A minibinder for a Thermus universal stress protein

The starting design is a helical minibinder of 76 residues, set against a universal stress protein from Thermus. All structures and outcomes here come from computed predictions, not measurements.

Target: MARYLVVAHRTAKSPELAELRSQDPVDKGPEGARLARESRFVLLVPAVPPAGWVYEEGEIQRRAKEEAEAAKAALEAQGIAIEEAKPGDVSPILALEEELMAHPGEYQAIVLATLPPGLSRWLRLDVHSQAERFGLPVIHVIAH

Starting binder: DAELAALKQRVLREVRAGDPRRADAAYRMFLGYYEYNADVPREDVRSFYREIMRVARPNPEIAAIFRRYHRVVLGN

Folding the sequences together gives this model.
């Protein structure tokens, strides 16, 4: 029914995302509880390089795969069924753009999970407004 | 910021070398760092983009890569 693209990395473990199990991220009314049970989630995990952002390309890809698997496991441990976990670009905006261009019309909304302001530039870059340029609702979840 | 400086120099080196795949990879790393770090002013990124484009102008394939990323990440 509804298919959502969830963008998260370290925030995949956050309890704030657990609401996806029981509440549709877009439809907050009574229908939303029913829609949440039928919703499909694809997890996009930006590749965050190890310390010292200048390193070998193969290591980035290996870590991105491991982090995507870990993020999927974390969300599933919270009761959220993840259809697929995809490692993405080191840039979350580029990862979003590439996924949406490869899968046009497949997603109903983007769920963007960020760290609080001051810990991540995602909020200062206005990533949610940039994602809205793709014509999809952006639901912003701030993780603690 | 030594990490930012190193990433910028890597971008410029790969652009001058004329290797589109290496230039692409280097810029993606720079943008990822920028997107994760609250201390990097947006104007520094725009200024760096203008510097890249001046160096990349003789190579249309590389210039097109950086135009696309600038549009996607910085909104033109």
């Amino acid at each position: 029914m509804a298919r959502y693209l969830v963008v998260a990395h370290r925030t995949a473990k956050s309890p704030e995302l657990a609401e996806l199990r029981s509440q549709d991220p877009v439809d907050k009314g009574p229908e939303g509880a029913r829609l949440a049970r039928e919703s499909r989630f694809v997890l996009l995990v930006p590749a965050v390089p190890p310390a010292g952002w200048v390193y070998e390309e193969g290591e980035i890809q290996r870590r991105a795969k491991e982090e995507a698997e870990a993020a999927k496991a974390a969300l599933e441990a919270q009761g959220i069924a993840i259809e697929e976990a995809k490692p993405g670009d080191v840039s979350p905006i580029l990862a979003l753009e590439e996924e949406l261009m490869a899968h046009p019309g497949e997603y109903q909304a983007i769920v963007l999970a960020t760290l609080p302001p001051g810990l991540s530039r995602w909020l200062r870059l206005d990533v949610h407004s940039q994602a809205e340029r793709f014509g999809l609702p952006v639901i912003h979840v701030i993780a603690h | 910021d030594a990490e930012l400086a190193a990433l910028k120099q890597r971008v410029l080196r790969e652009v001058r070398a004329g290797d589109p795949r290496r230039a692409d990879a280097a810029y993606r790393m720079f943008l990822g760092y920028y997107e994760y770090n609250a201390d990097v002013p947006r104007e520094d990124v725009r200024s760096f983009y203008r510097e890249i484009m001046r160096v990349a102008r003789p190579n249309p394939e590389i210039a097109a890569i950086f135009r696309r990323y600038h549009r996607v990440v910085l909104g033109n």

The binder's first helix lies along the target loop around W53. Helix 2 runs through the middle of the site, reaching target W53, D89, S91 and W122. The loop after it meets target R121 and R124, while helix 4 rests against target L94, E97 and E98. Every mutation is in the binder, and each trial is compared with the parent, the best design so far.

What happens with Y34E, E35Q and Y36V? In the parent, Y34 touches target L125, E35 hydrogen-bonds to target S91, and Y36 sits among target V48, W53, P92 and W122. The modelled interface deteriorates. The variant cannot be placed reliably, so its contacts are unknown. Losing two aromatic rings and an acid plausibly strips away useful contact, but their effects cannot be separated.

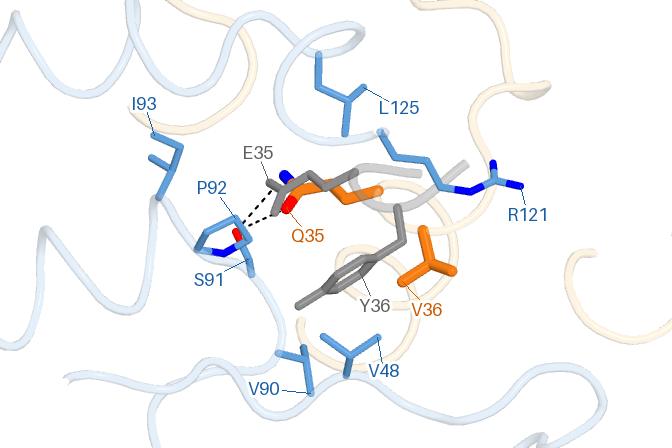
E35Q and Y36V near target S91 and P92, with old side chains gray, new ones orange and target residues blue. Only one of the repeated predictions is pictured each time, with dashes for its possible hydrogen bonds; a bond that most other predictions lack is treated as absent in the text.

How do N37S, V40Y and V73Q fare? N37 grazes target R121, the V40 backbone hydrogen-bonds to it, and V73 touches target L94. The set is expected to hurt. No dependable pose emerges, though polar glutamine may be a poor partner for that leucine.

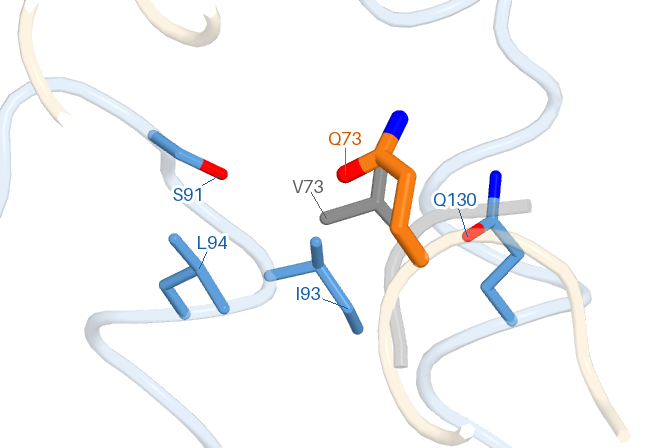
V73Q beside target I93, L94 and Q130.

Do V15A and R22K matter, when neither old residue keeps a steady contact with the target? The modelled interface improves greatly, and this becomes the parent. Neither new residue holds a contact either. Elsewhere, binder R10 gains a hydrogen bond to the target Y55 backbone, while contacts with target G52 and P49 lapse. The effect may be indirect, and the contacts do not explain its size.

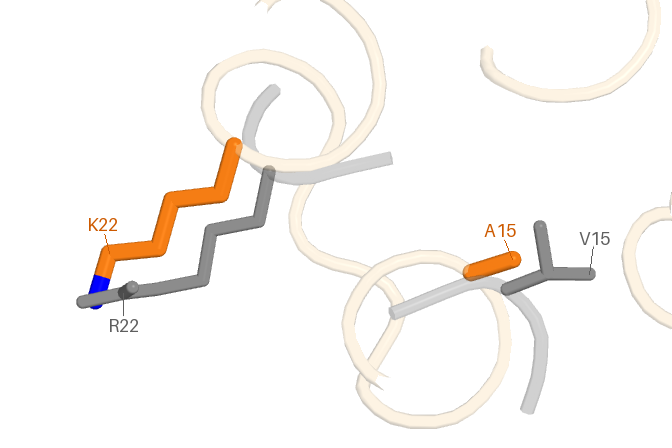
R22K and V15A, with no target residue near enough to draw.

What follows from Y36E, V73T and G75E? Y36 lies against target W53 and P92, V73 against target I93 and L94, and G75 skims target Q130 and R133. The modelled interface deteriorates sharply, leaving no trustworthy placement. A likely cost is putting charged or polar groups against nonpolar surfaces.

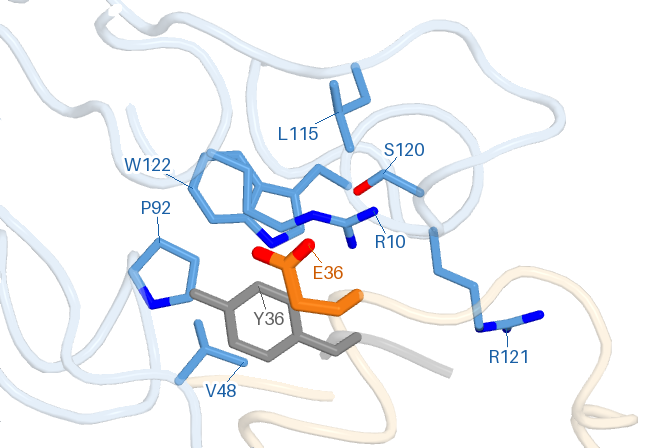
Y36E near target V48, P92 and W122.

What about L7M, M29A and V40A? L7 touches target W53 and V54, M29 reaches target W53, I60 and V90, and the V40 backbone bonds to target R121. These are expected to hurt badly. M7 only brushes target P49, A29 meets just target Y55, and A40 has no steady partner. Binder E3 and Y33 also lose target W53, suggesting a general loosening around that tryptophan.

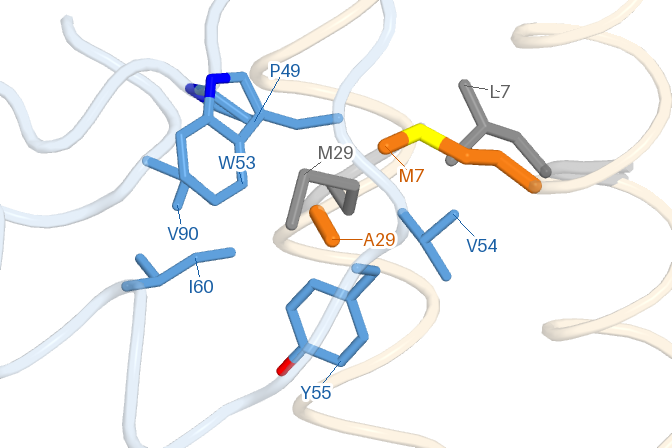
M29A and L7M with target W53, V54, I60 and V90.

How does the design respond to R28H and E35T? R28 forms salt bridges with target D89 and E98, and E35 hydrogen-bonds to target S91 and the I93 backbone. The modelled interface deteriorates severely, and the pose is uncertain. Histidine and threonine, shorter and largely uncharged, probably cannot reproduce those links.

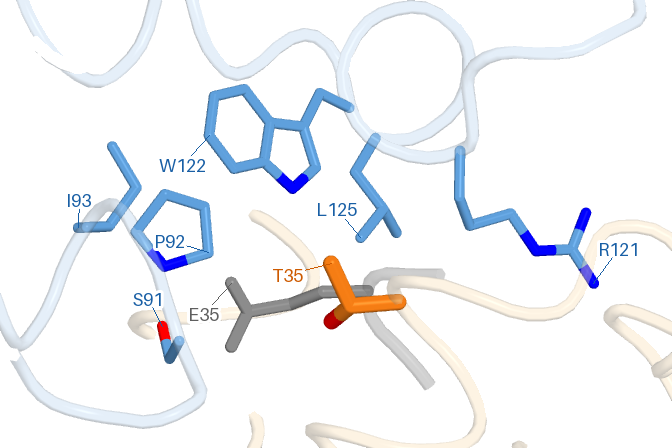
E35T beside target S91, P92 and I93.

What do A38Y and V73L do? A38 touches target R124 and bonds through its backbone to target R121, while V73 meets target I93 and L94. The pair is expected to hurt considerably. Both side chains grow, so crowding is possible, but there is no reliable structure to confirm it.

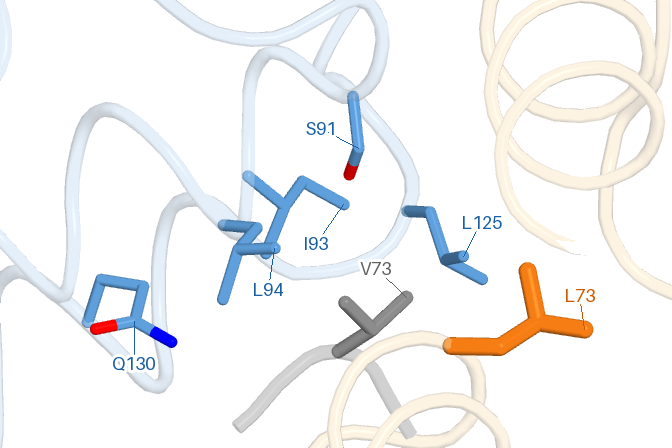
V73L near target I93, L94 and Q130.

And A38D with Y69R? A38 lies by target R121 and R124, and Y69 leans on target L94. The modelled interface holds about level, and the parent stays. D38 only grazes target L119, S120 and R121, whereas R69 keeps target L94 and adds a salt bridge to target E98. A loss in the loop may offset a gain in helix 4.

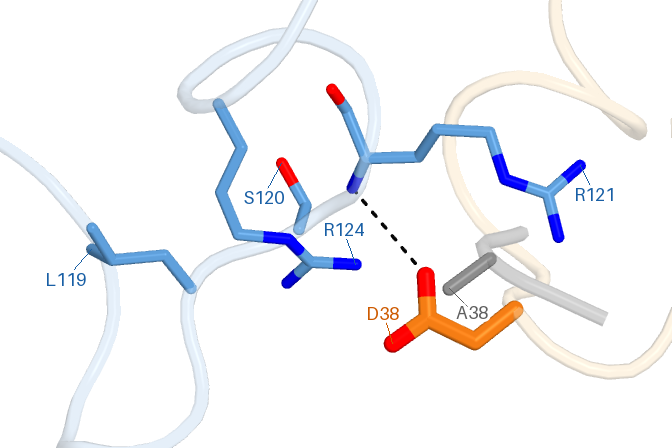
A38D with target L119, S120, R121 and R124.

What comes of G32A and A38P? G32 makes only glancing contact with target W53, V90 and S91, and A38 meets target R121 and R124. The modelled interface improves, and both mutations are carried forward. A32 now rests against all three of its neighbors, while P38 keeps target R124 but loses the bond to target R121. The added methyl probably fills a small gap and favors the helix, though proline may also contribute by stiffening the loop.

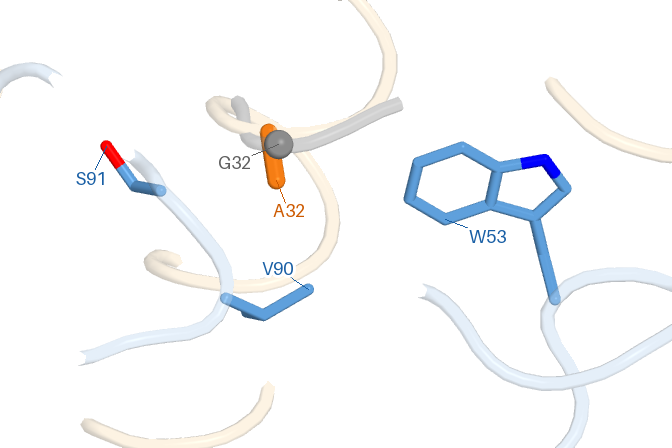
G32A with target W53, V90 and S91.

Where do E3L and R28Q lead? E3 touches target G52, and R28 pairs with target D89 and E98. They are expected to hurt greatly, and the variant has no settled pose. Neutral glutamine cannot form those salt bridges. Together with the R28H trial, this suggests that the charge matters, although neither trial changes R28 alone.

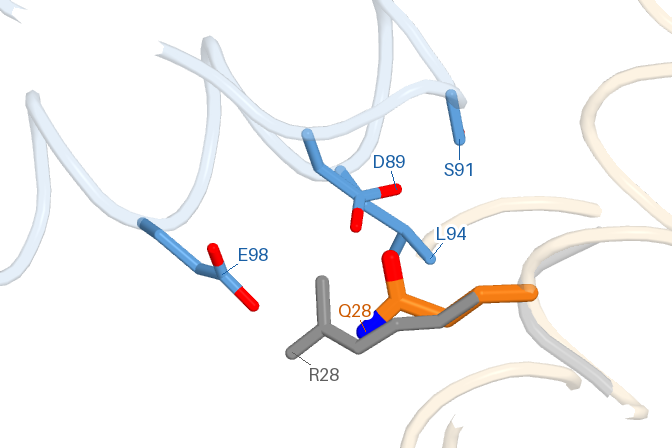
R28Q laid onto the parent's pose, near target D89 and E98.

How do Y33F and R68Y compare with the parent? Y33 contacts target W53, and R68 forms a salt bridge with target E97. The modelled interface deteriorates. F33 retains the tryptophan, and Y68 touches and hydrogen-bonds to target E97, while binder K22 loses target E57. Giving up a charge pair beside an acidic patch is a plausible cause.

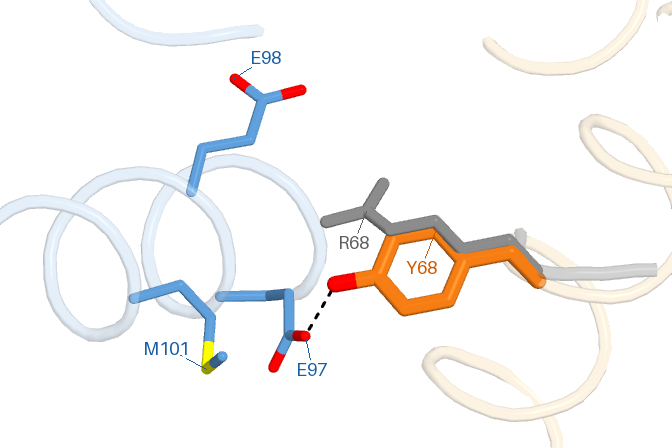
R68Y beside target E97, E98 and M101.

What if K22A accompanies E35R? K22 touches target E57, and E35 bonds to target S91 and the I93 backbone. The combination is expected to hurt. A22 has no lasting contact, and R35 turns to target W122, hydrogen-bonding to target Q130 and the L125 backbone. Binder A32, Y36 and P38 also lose contacts, so the new bonds apparently fail to make up for the original fit.

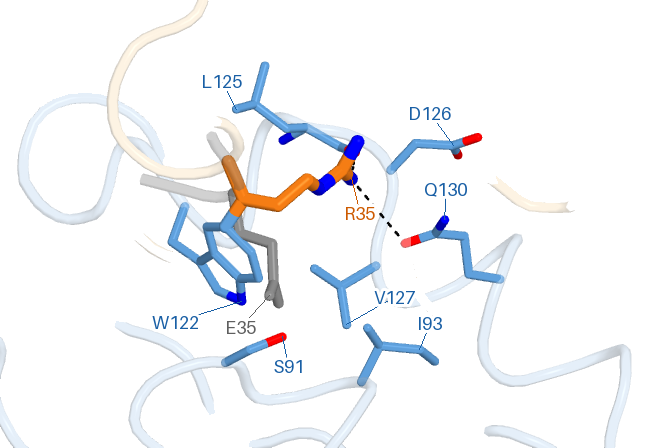
E35R among target S91, W122, L125 and Q130.

What is the effect of A25F and A32Y? A25 brushes target Y55, and A32 sits against target W53, V90 and S91. The modelled interface deteriorates. F25 reaches target Y55, E57 and I60, and Y32 hydrogen-bonds to target D89 but leaves target W53. Helix 1 loses links to target G52, W53 and Y55, perhaps because the larger rings push that loop away.

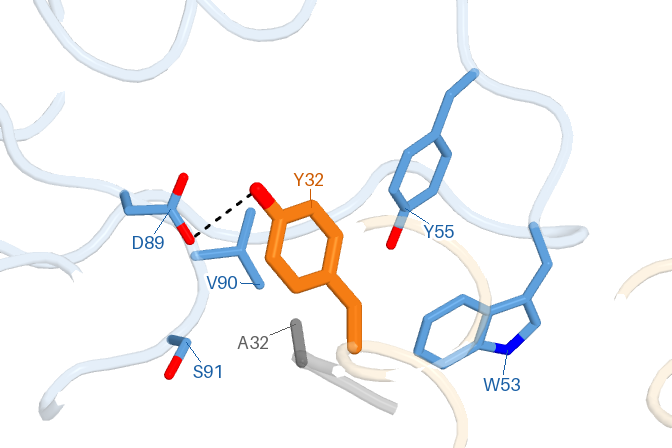
A32Y with target W53, D89, V90 and S91.

How do Y36F, Y69V and V72Y turn out? Y36 contacts target P49, W53, P92 and W122, Y69 touches target L94, and V72 meets target L94 and E97. They are expected to hurt severely. With no credible pose, the cause stays open, but the lost hydroxyl at 36 and the added bulk at 72 are both candidates.

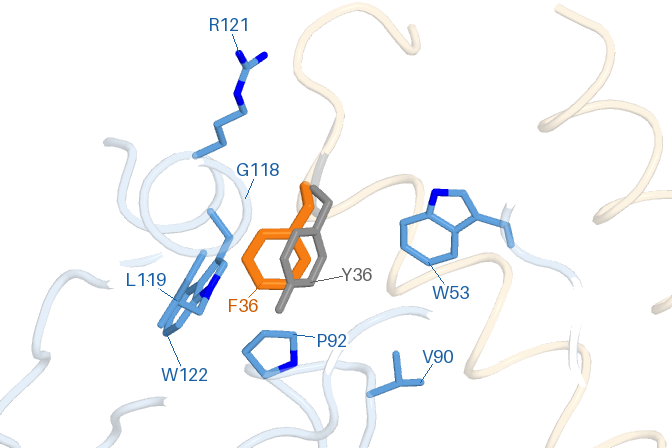
Y36F laid onto the parent's pose, near target W53, P92 and W122.

What if Y36F comes with L31R instead? Y36 has the same partners, and L31 lightly touches target L94. The modelled interface deteriorates sharply. R31 finds no steady partner, while F36 keeps target P49 and W53 but trades target P92 and W122 for L125. Binder E35 also loses its bond to the target I93 backbone. The hydroxyl may help position the ring, although L31R could also be responsible.

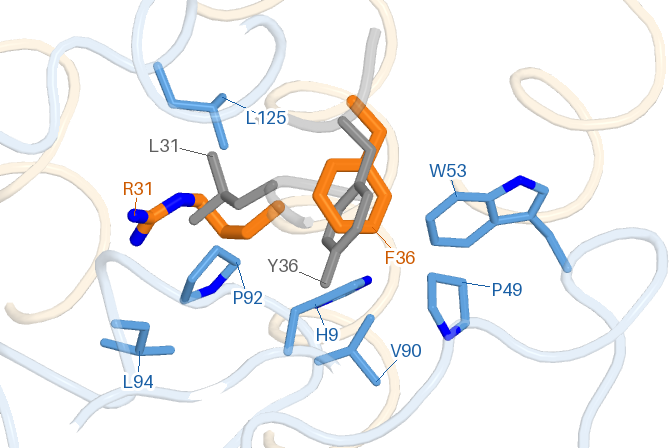
Y36F and L31R with target P49, W53, L94 and L125.

What results from A25D and E35F? A25 skims target Y55, and E35 bonds to target S91 and I93. The pair is expected to hurt. D25 scarcely reaches target Y55 and Q61, and F35 lies against target P92, W122, L125 and V127. Nonpolar contact seems a poor substitute for glutamate's hydrogen bonds, and aspartate may be unwelcome near the target's acids.

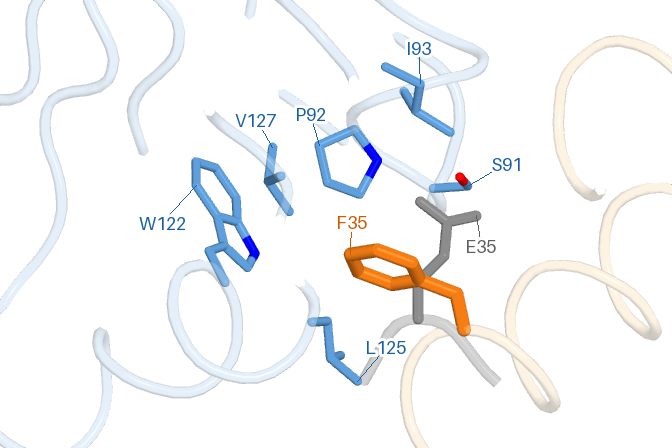
E35F among target P92, W122, L125 and V127.

What do K22R, A25R and Y69N bring? K22 touches target E57, A25 grazes target Y55, and Y69 rests on target L94. The modelled interface improves, making this the parent. R22 forms a salt bridge with target E57, R25 lies along target Y55 and I60 and pairs with target D89, and N69 keeps target L94. Binder R10 also pairs with target E57, though binder E14 now sits near that like charge. Better charge matching probably explains the gain, but no single mutation can be credited.

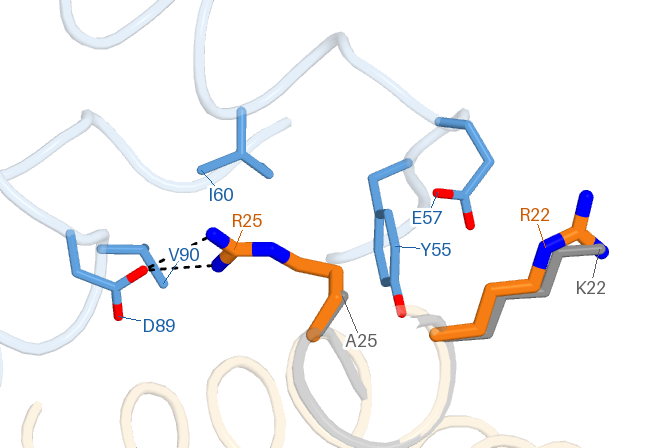
A25R and K22R with target Y55, E57, I60 and D89.

What happens with Y34D and V72D? Y34 has no steady contact in this parent, while V72 meets target I93, L94 and E97. The modelled interface deteriorates greatly, and the binder cannot be placed with confidence. Aspartate at 72 would remove nonpolar contact and put an acid beside target E97, a likely penalty.

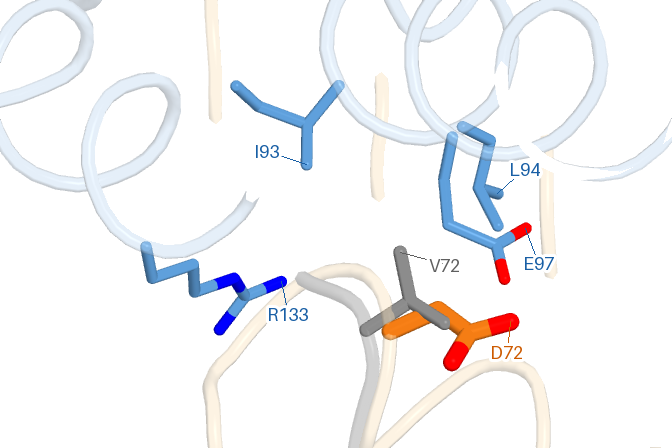
V72D laid onto the parent's pose, near target I93, L94 and E97.

The best design overall carries V15A, A25R, G32A, A38P and Y69N, with position 22 back at its starting arginine. Its modelled interface is confidently placed and greatly improved over the start.

Final binder: DAELAALKQRVLREARAGDPRRADRAYRMFLAYYEYNPDVPREDVRSFYREIMRVARPNPEIAAIFRRNHRVVLGN

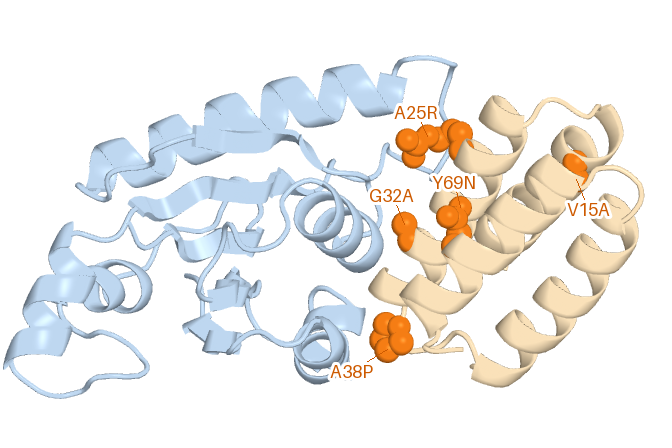
The final complex, with the target pale blue, the binder pale orange and side chains that differ from the start as orange spheres.

The predictions favor a binder whose second helix carries the interface, although mutations always come in groups, so each preference is an inference. Around target W53, V90 and P92, they favor a long nonpolar M29, a small A32, an aromatic residue at 33 and tyrosine at 36. Beside these, they favor E35 for its hydrogen bonds to target S91 and the I93 backbone.

Around that center, the predictions favor arginines at binder positions 10, 22, 25, 28 and 68, facing target E57, D89, E97 and E98, and compact valines at 72 and 73 against target L94. Binder positions 38 and 69 appear more adaptable. The changes to avoid are neutralizing R28 or R68, replacing E35 or Y36, shortening M29, placing a large ring at 32, and putting polar or bulkier side chains at 72 and 73.